# Shaping a minibinder against 3-hydroxybutyryl-CoA dehydrogenase

The target was 3-hydroxybutyryl-CoA dehydrogenase: MKLEDVKKIAVIGSGAMGNGIAQVCAQAGIKAVMVDIKQEFIDKGMATINKSLDTLVSKGKMTAEKKAEVIGNLSTSLNNAEAVKDVQVIIEAVPEIMSLKKTVCAEICAAAPADALFASNTSTMSISPRGPSMGVPGLGR

The starting minibinder was: SLEELIEEFKETVASIDSDDDVEKLIAIAQFLQEFYRRYGDDGGDDDDDILEIIEVAVDMLKSL

Co-folded model of the target and the binder:
Amino acid sequence: MKLEDVKKIAVIGSGAMGNGIAQVCAQAGIKAVMVDIKQEFIDKGMATINKSLDTLVSKGKMTAEKKAEVIGNLSTSLNNAEAVKDVQVIIEAVPEIMSLKKTVCAEICAAAPADALFASNTSTMSISPRGPSMGVPGLGR
Amino acid sequence: SLEELIEEFKETVASIDSDDDVEKLIAIAQFLQEFYRRYGDDGGDDDDDILEIIEVAVDMLKSL
């Protein structure tokens, strides 16, 4: 799959890992939806991205107009299933808690396009109609 | 060190076949996750290190 075919990605989690990934994608021209469970966490993640972009502008590495374009590539959501319906890539950046990762994977498998790619810090896999227990390396045994 | 991590990351992305840009995107995202896991709470030059890593990742992603 070429990057040009990726219309939108979802980043699950708005903490340090999640907002950094969302920022990189947005700066590269890729639309990204950043998802978390509370608006407070999303707001903090967006504030971190804005601060980072402001620093780039102050160093002369980005124009204010480019910053506005980058911010325009970002959107947010409080709902995993809604956010992943139209994305080609889903990047999971939630804490390393097995039950949480399993729950997130199940929600994504139920809602995402069948050919979307799901990536975590432990594995990469295609979304499968057979559910999350298939193709989740690191769950072991 | 941060410089060694950046070089390792660049080599990893360069080794991925250019026919799958999405795999390169995922590798870049996983590198960012590894950086934040190792250095995200701080171990030195906080915001500047984070900005440098973001700029490296953006440059690689744009080169696809």

Every structure and binding effect described here was computed, not measured.

## The helix faces near target Val24 and Ser52

The first step made the binder replacements L32A/L51N. Leu32, on helix 2, had rested against target Ile21 and Val24, and Leu51, on helix 3, against target Ser52 and Thr55. Predicted binding was reduced, so the starting design remained the template, the best design so far. Asn51 formed a hydrogen bond to target Ser52, but Ala32 hardly reached target Ile21, suggesting a cost in hydrophobic packing.

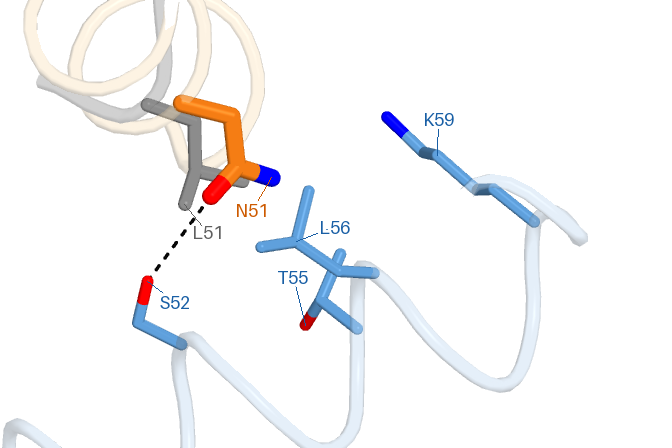
L51N beside target Ser52, Thr55 and Lys59, with the old side chain gray, the new one orange and target residues blue. The close-ups each come from a single predicted structure, whose polar contacts are dashed; some don't hold up in repeat predictions, and the text doesn't count them.

Next came D47H/L51F/K62L. Besides Leu51, this changed Asp47, which grazed target Lys51, and Lys62, which touched target Ala28 near the like charge of target Lys66. The design ranked about level with the template and was set aside. His47 found no stable partner, Phe51 additionally reached target Leu56, and Leu62 stayed on target Ala28. More contact and less charge repulsion brought no net gain.

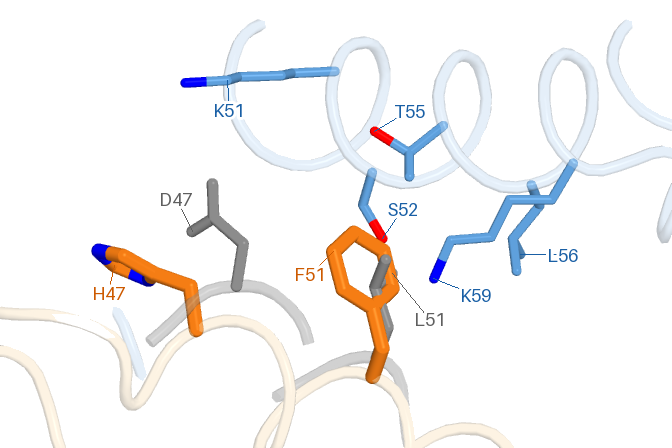
L51F and D47H with target Lys51, Ser52, Thr55 and Leu56.

L32W/L51W/L61I revisited the first two leucines and added Leu61, which lay against target Leu3, Ala28 and Ile30. Computed binding went down. Both tryptophans touched more of the target, while Ile61 kept only target Ala28. Binder Tyr36, Ile54 and Glu55 all lost contacts, so the bulky rings may have displaced their neighbors.

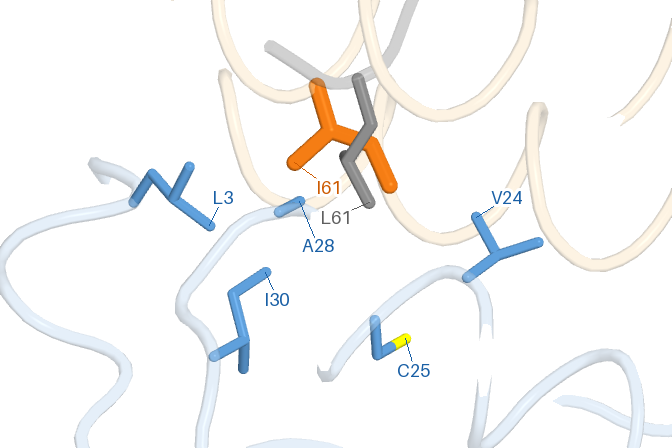
L61I among target Leu3, Ala28 and Ile30.

In D20Y/D48Q/L61V, Leu61 changed along with Asp20, which brushed target Met1, and Asp48, which formed a salt bridge with target Lys59. Predicted binding was essentially unchanged, and the template stayed. Tyr20 made no lasting contact, Gln48 hydrogen-bonded to target Lys59, and Val61 touched target Ala28. Neither that salt bridge nor leucine's longer reach appeared essential.

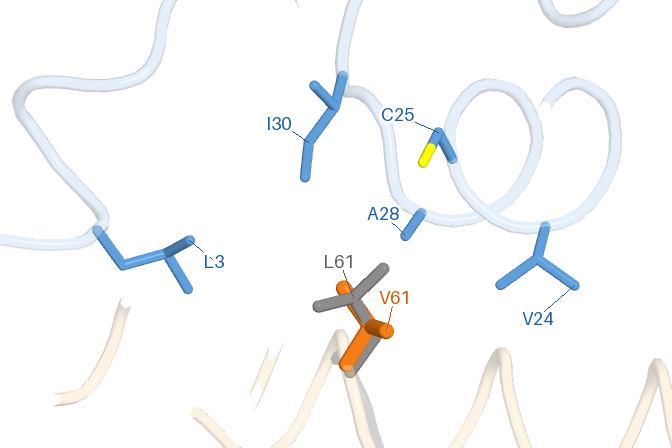
L61V near target Leu3, Ala28 and Ile30.

D47S/V58I altered the loop aspartate near target Lys51 and a valine seated on target Val24 and Gln27. This design ranked lower. Ser47 had no steady partner and Ile58 kept the valine's, but binder Ile54, Leu61 and Lys62 each lost some packing. The extra carbon perhaps crowded a snug site and shifted helix 3.

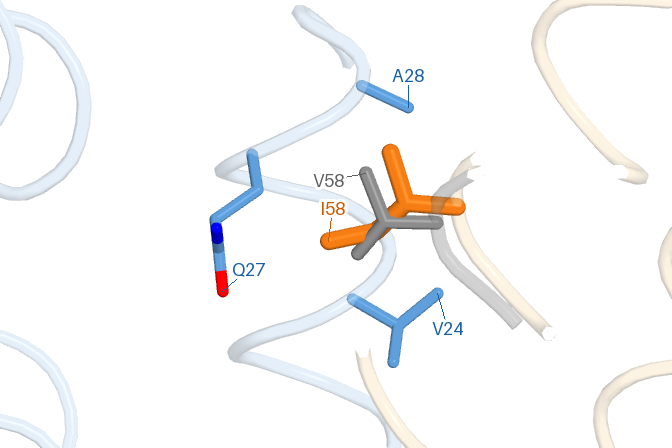
V58I against target Val24, Gln27 and Ala28.

L51N/I54S/L64I replaced Leu51 again, together with Ile54, which lay on target Gln23 and Val24, and Leu64, on target Leu3. Computed binding held about steady, and nothing was carried forward. Asn51 and Ser54 only skimmed the surface, while Ile64 kept its partner. Since L51N was tolerated here, L32A became the likelier cause of the first step's decline.

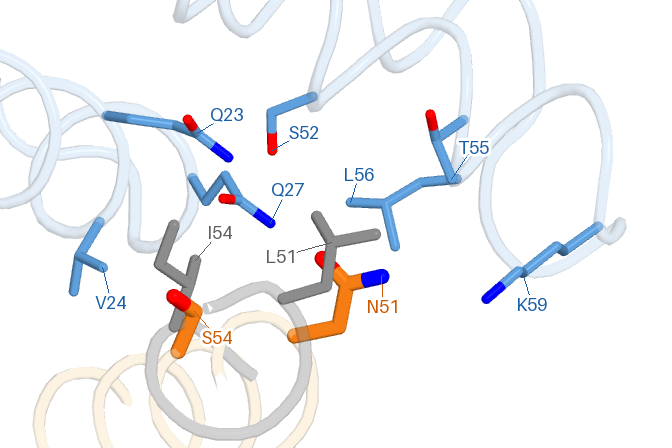
L51N and I54S with target Gln23, Val24, Ser52 and Thr55.

## Helix 2 on the target's strands, and the helix 3 flank

L25V/Q33V changed two helix 2 residues. Leu25 had touched target Val89, and Gln33 had contacted target Met17, Ile21 and Asn121 while hydrogen-bonding to the backbone of target Glu92. The variant was expected to be a weaker binder. Val25 merely grazed target Ile9, and Val33 lost both the hydrogen bond and target Ile21. Valine was probably too short, and its branching next to the backbone also suits helices poorly.

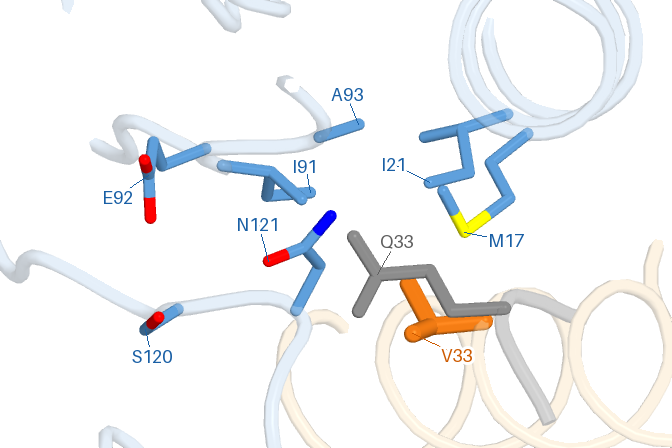
Q33V among target Met17, Ile21, Glu92 and Asn121.

The next step was D21T/A29L/I54R. Asp21 had lain along the target's N-terminus, hydrogen-bonding to the backbone of its Met1 and Leu3. Ala29 had touched target Ile21 and Ile91, and Ile54 target Gln23 and Val24. Predicted binding improved, and this design became the template.

Thr21 kept the bond to target Leu3, Leu29 settled against target Cys25 and Ile91, and Arg54 retained the isoleucine's partners while adding a hydrogen bond to target Ser52. Leucine may have filled spare hydrophobic space, and arginine can pack with its stem while bonding with its tip. No replacement could be credited alone.

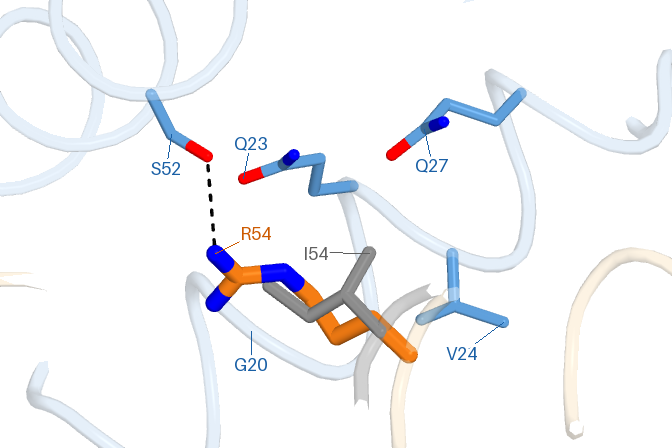
I54R with target Gln23, Val24 and Ser52.

Q30Y/R37L/L64M followed. Gln30 had hydrogen-bonded to target Thr124 and the backbone of target Ser120 and Ser123. Arg37 had lightly brushed target Met17, Glu96 and Asn121, and Leu64 sat on target Leu3. The result ranked below the new template. Tyr30 lay against target Ala119, Ser120 and Met125 but bonded only to the serine, Leu37 met target Met17, and Met64 stayed on target Leu3. The tyrosine ring may have fitted poorly, as neighboring binder Gln33 lost contact with target Asn121.

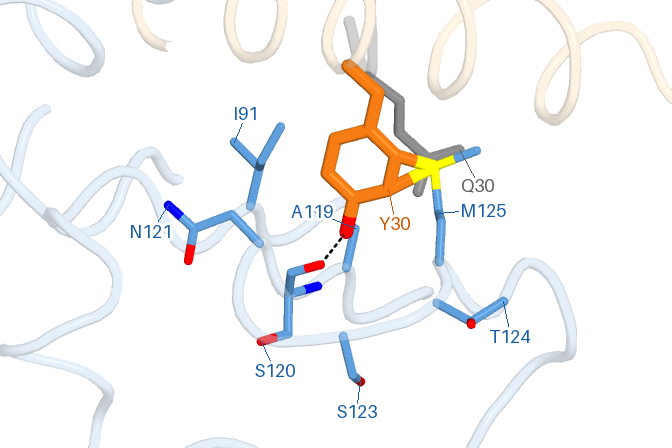
Q30Y beside target Ala119, Ser120, Thr124 and Met125.

Q30L/R54M/E55D replaced three polar residues: Gln30 with its hydrogen bonds, Arg54 with its bond to target Ser52, and Glu55 with its salt bridge to target Lys61. Predicted binding was about the same, leaving the template in place. Leu30 nestled against target Ala119, Ser120 and Asn121, Met54 covered target Gly20, Gln23 and Val24, and Asp55 disengaged. Nonpolar packing, plus a restored salt bridge from binder Asp48 to target Lys59, may have offset the losses.

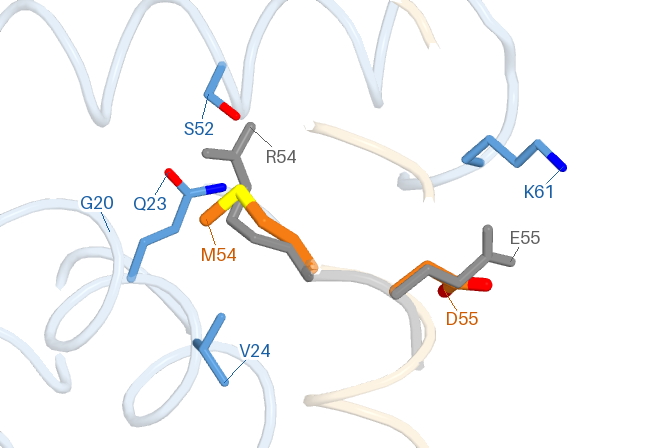
R54M and E55D with target Gln23, Val24, Ser52 and Lys61.

R37A/L61I changed the arginine loosely adjoining target Met17, Glu96 and Asn121, and the leucine now resting on target Val24 and Ala28. Computed binding went up, and both replacements entered the template. Ala37 scarcely touched the target, Ile61 kept target Ala28, and binder Leu25 traded target Val6 for target Ile30. These contacts did not explain the gain, though they made the tryptophans more suspect in the earlier step containing L61I.

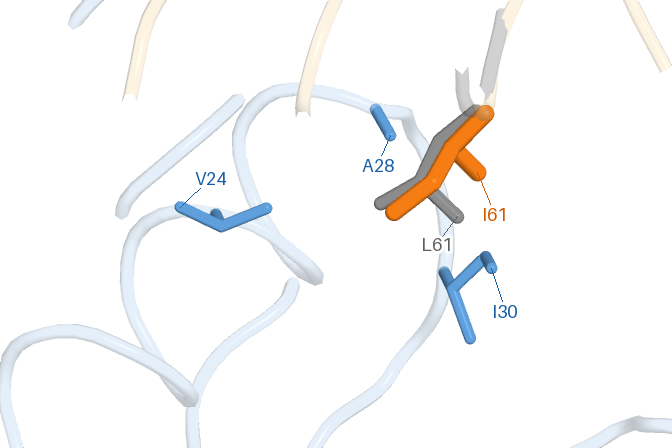
L61I next to target Val24, Ala28 and Ile30.

## The hydrophobic patch at target Met17, Ile21 and Ile91

L32V/Y36W exchanged the leucine on target Ile21 and Val24 and the tyrosine lying across target Ala16, Met17 and Gly20. The pair ranked lower. Val32 lost target Ile21, Trp36 lost target Gly20, and binder Gln33 gave up contacts with the target's strands. As with alanine and tryptophan, valine may have matched this site less well than leucine, though position 32 never changed alone.

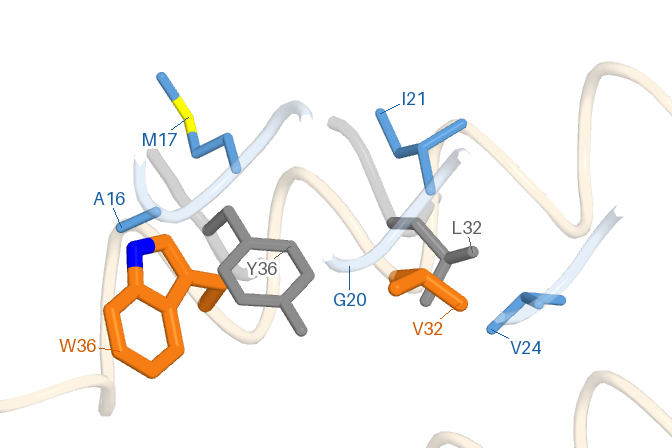
Y36W and L32V over target Ala16, Met17, Gly20, Ile21 and Val24.

With L29V/L64M, the old residues were leucines, the first on target Cys25 and Ile91 and the second on target Leu3. A weaker binder was predicted. Val29 touched target Ile21 and Ile91, as the original alanine had, and Met64 nearly let go of target Leu3. Lost reach at position 29 was a plausible cause, but L64M had now appeared in two lower-ranked designs.

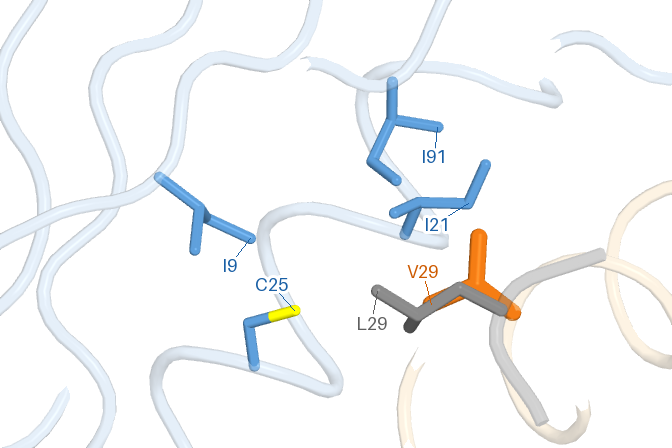
L29V among target Ile21, Cys25 and Ile91.

S18P/Q33M paired a loop serine that had no stable target contact with Gln33, which by now touched target Met17, Ile91, Ser120 and Asn121 and bonded to the backbone of target Glu92 and Ala119. The design ranked higher and became the template. Met33 gave up the hydrogen bonds but kept the packing and added target Ile21. A long, flexible, nonpolar chain probably suited this pocket, reaching where valine had not. Pro18 remained off the target but may have helped by stiffening its loop.

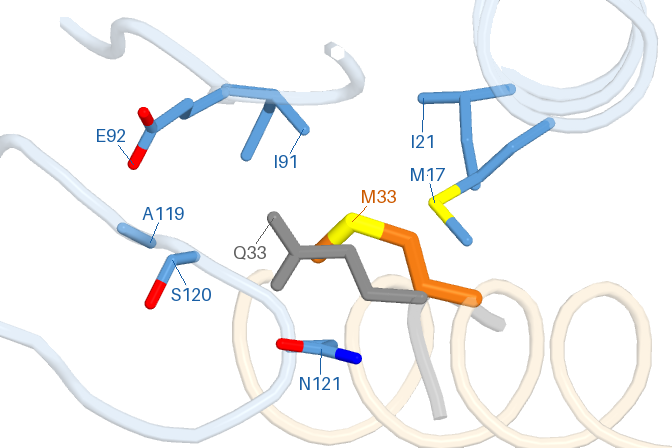
Q33M surrounded by target Met17, Ile21, Ile91, Ser120 and Asn121.

## The target's N-terminus and the polar contacts of helix 3

V22M/I26S/E55Y involved Val22, on target Met1, Lys2 and Leu3; Ile26, on target Val89, Leu117 and Thr124; and Glu55, paired with target Lys61. Predicted binding was reduced. Met22 extended to target Val6 and Leu117, but neither Ser26 nor Tyr55 held a contact. Losing the salt bridge had been tolerated in the step with E55D, so stripping Ile26 from the target's strands was the likelier cost.

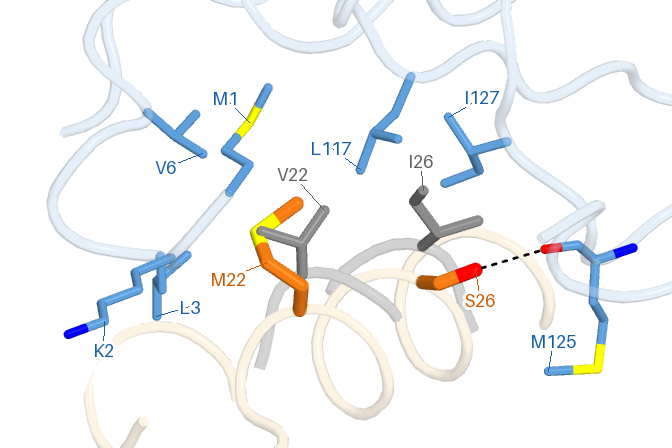
V22M and I26S with target Met1, Leu3, Val6 and Leu117.

T21Y/R54A replaced the threonine bonded to the backbone of target Leu3 and the arginine spanning target Gln23, Val24 and Ser52. Computed binding went down sharply. Tyr21 only brushed target Leu3, Ala54 only brushed target Val24, and both hydrogen bonds vanished. Serine and methionine had been tolerated at position 54 in other combinations, which pointed toward T21Y or the two losses together.

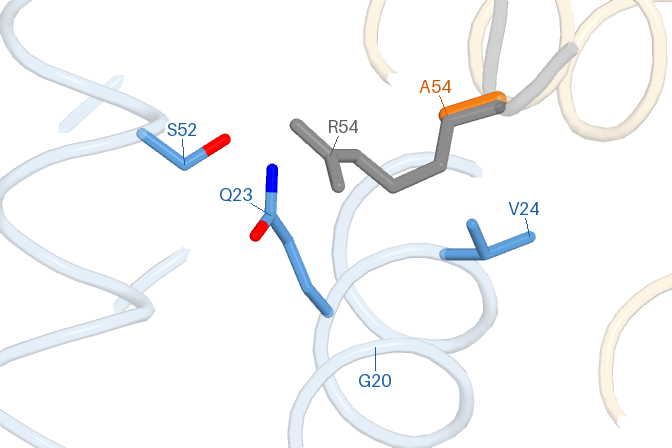
R54A facing target Gln23, Val24 and Ser52.

## The whole interface

The best design came from the S18P/Q33M step. It carried S18P/D21T/A29L/Q33M/R37A/I54R/L61I, ranked far higher than the start and had a confidently predicted interface.

Its sequence was: SLEELIEEFKETVASIDPDDTVEKLIAILQFLMEFYARYGDDGGDDDDDILEIREVAVDMIKSL

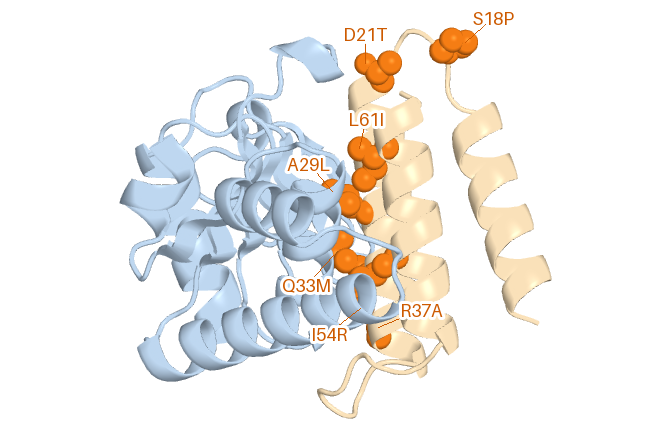
The final complex, with the target pale blue, the binder pale orange and side chains that differ from the start as orange spheres.

The predictions favored a largely hydrophobic helix 2: Val22 and Leu25 by the target's N-terminus, Ile26 on its strands, Leu29 and Met33 reaching target Ile91, Leu32 on target Ile21 and Val24, and Tyr36 over target Gly20. They also favored a small hydrogen-bonding residue at binder position 21, while position 30 accepted glutamine or leucine.

On helix 3, the favored design placed compact Val58 and Ile61 against target Ala28, with Arg54 reaching target Ser52. Binder positions 51 and 54 tolerated varied chemistry, and individual salt bridges seemed dispensable. Pro18 and Ala37 arrived in improved designs despite little or no contact.

Because replacements always came in groups, the warnings are inferences. The predictions disfavored shortening the binder's side chains at 25, 26, 29, 32 and 33, adding large rings at 21, 30 or 32, enlarging Tyr36 or Val58, and placing methionine at 64. Overall, they favored nonpolar side chains long enough to fill each site without disturbing their neighbors.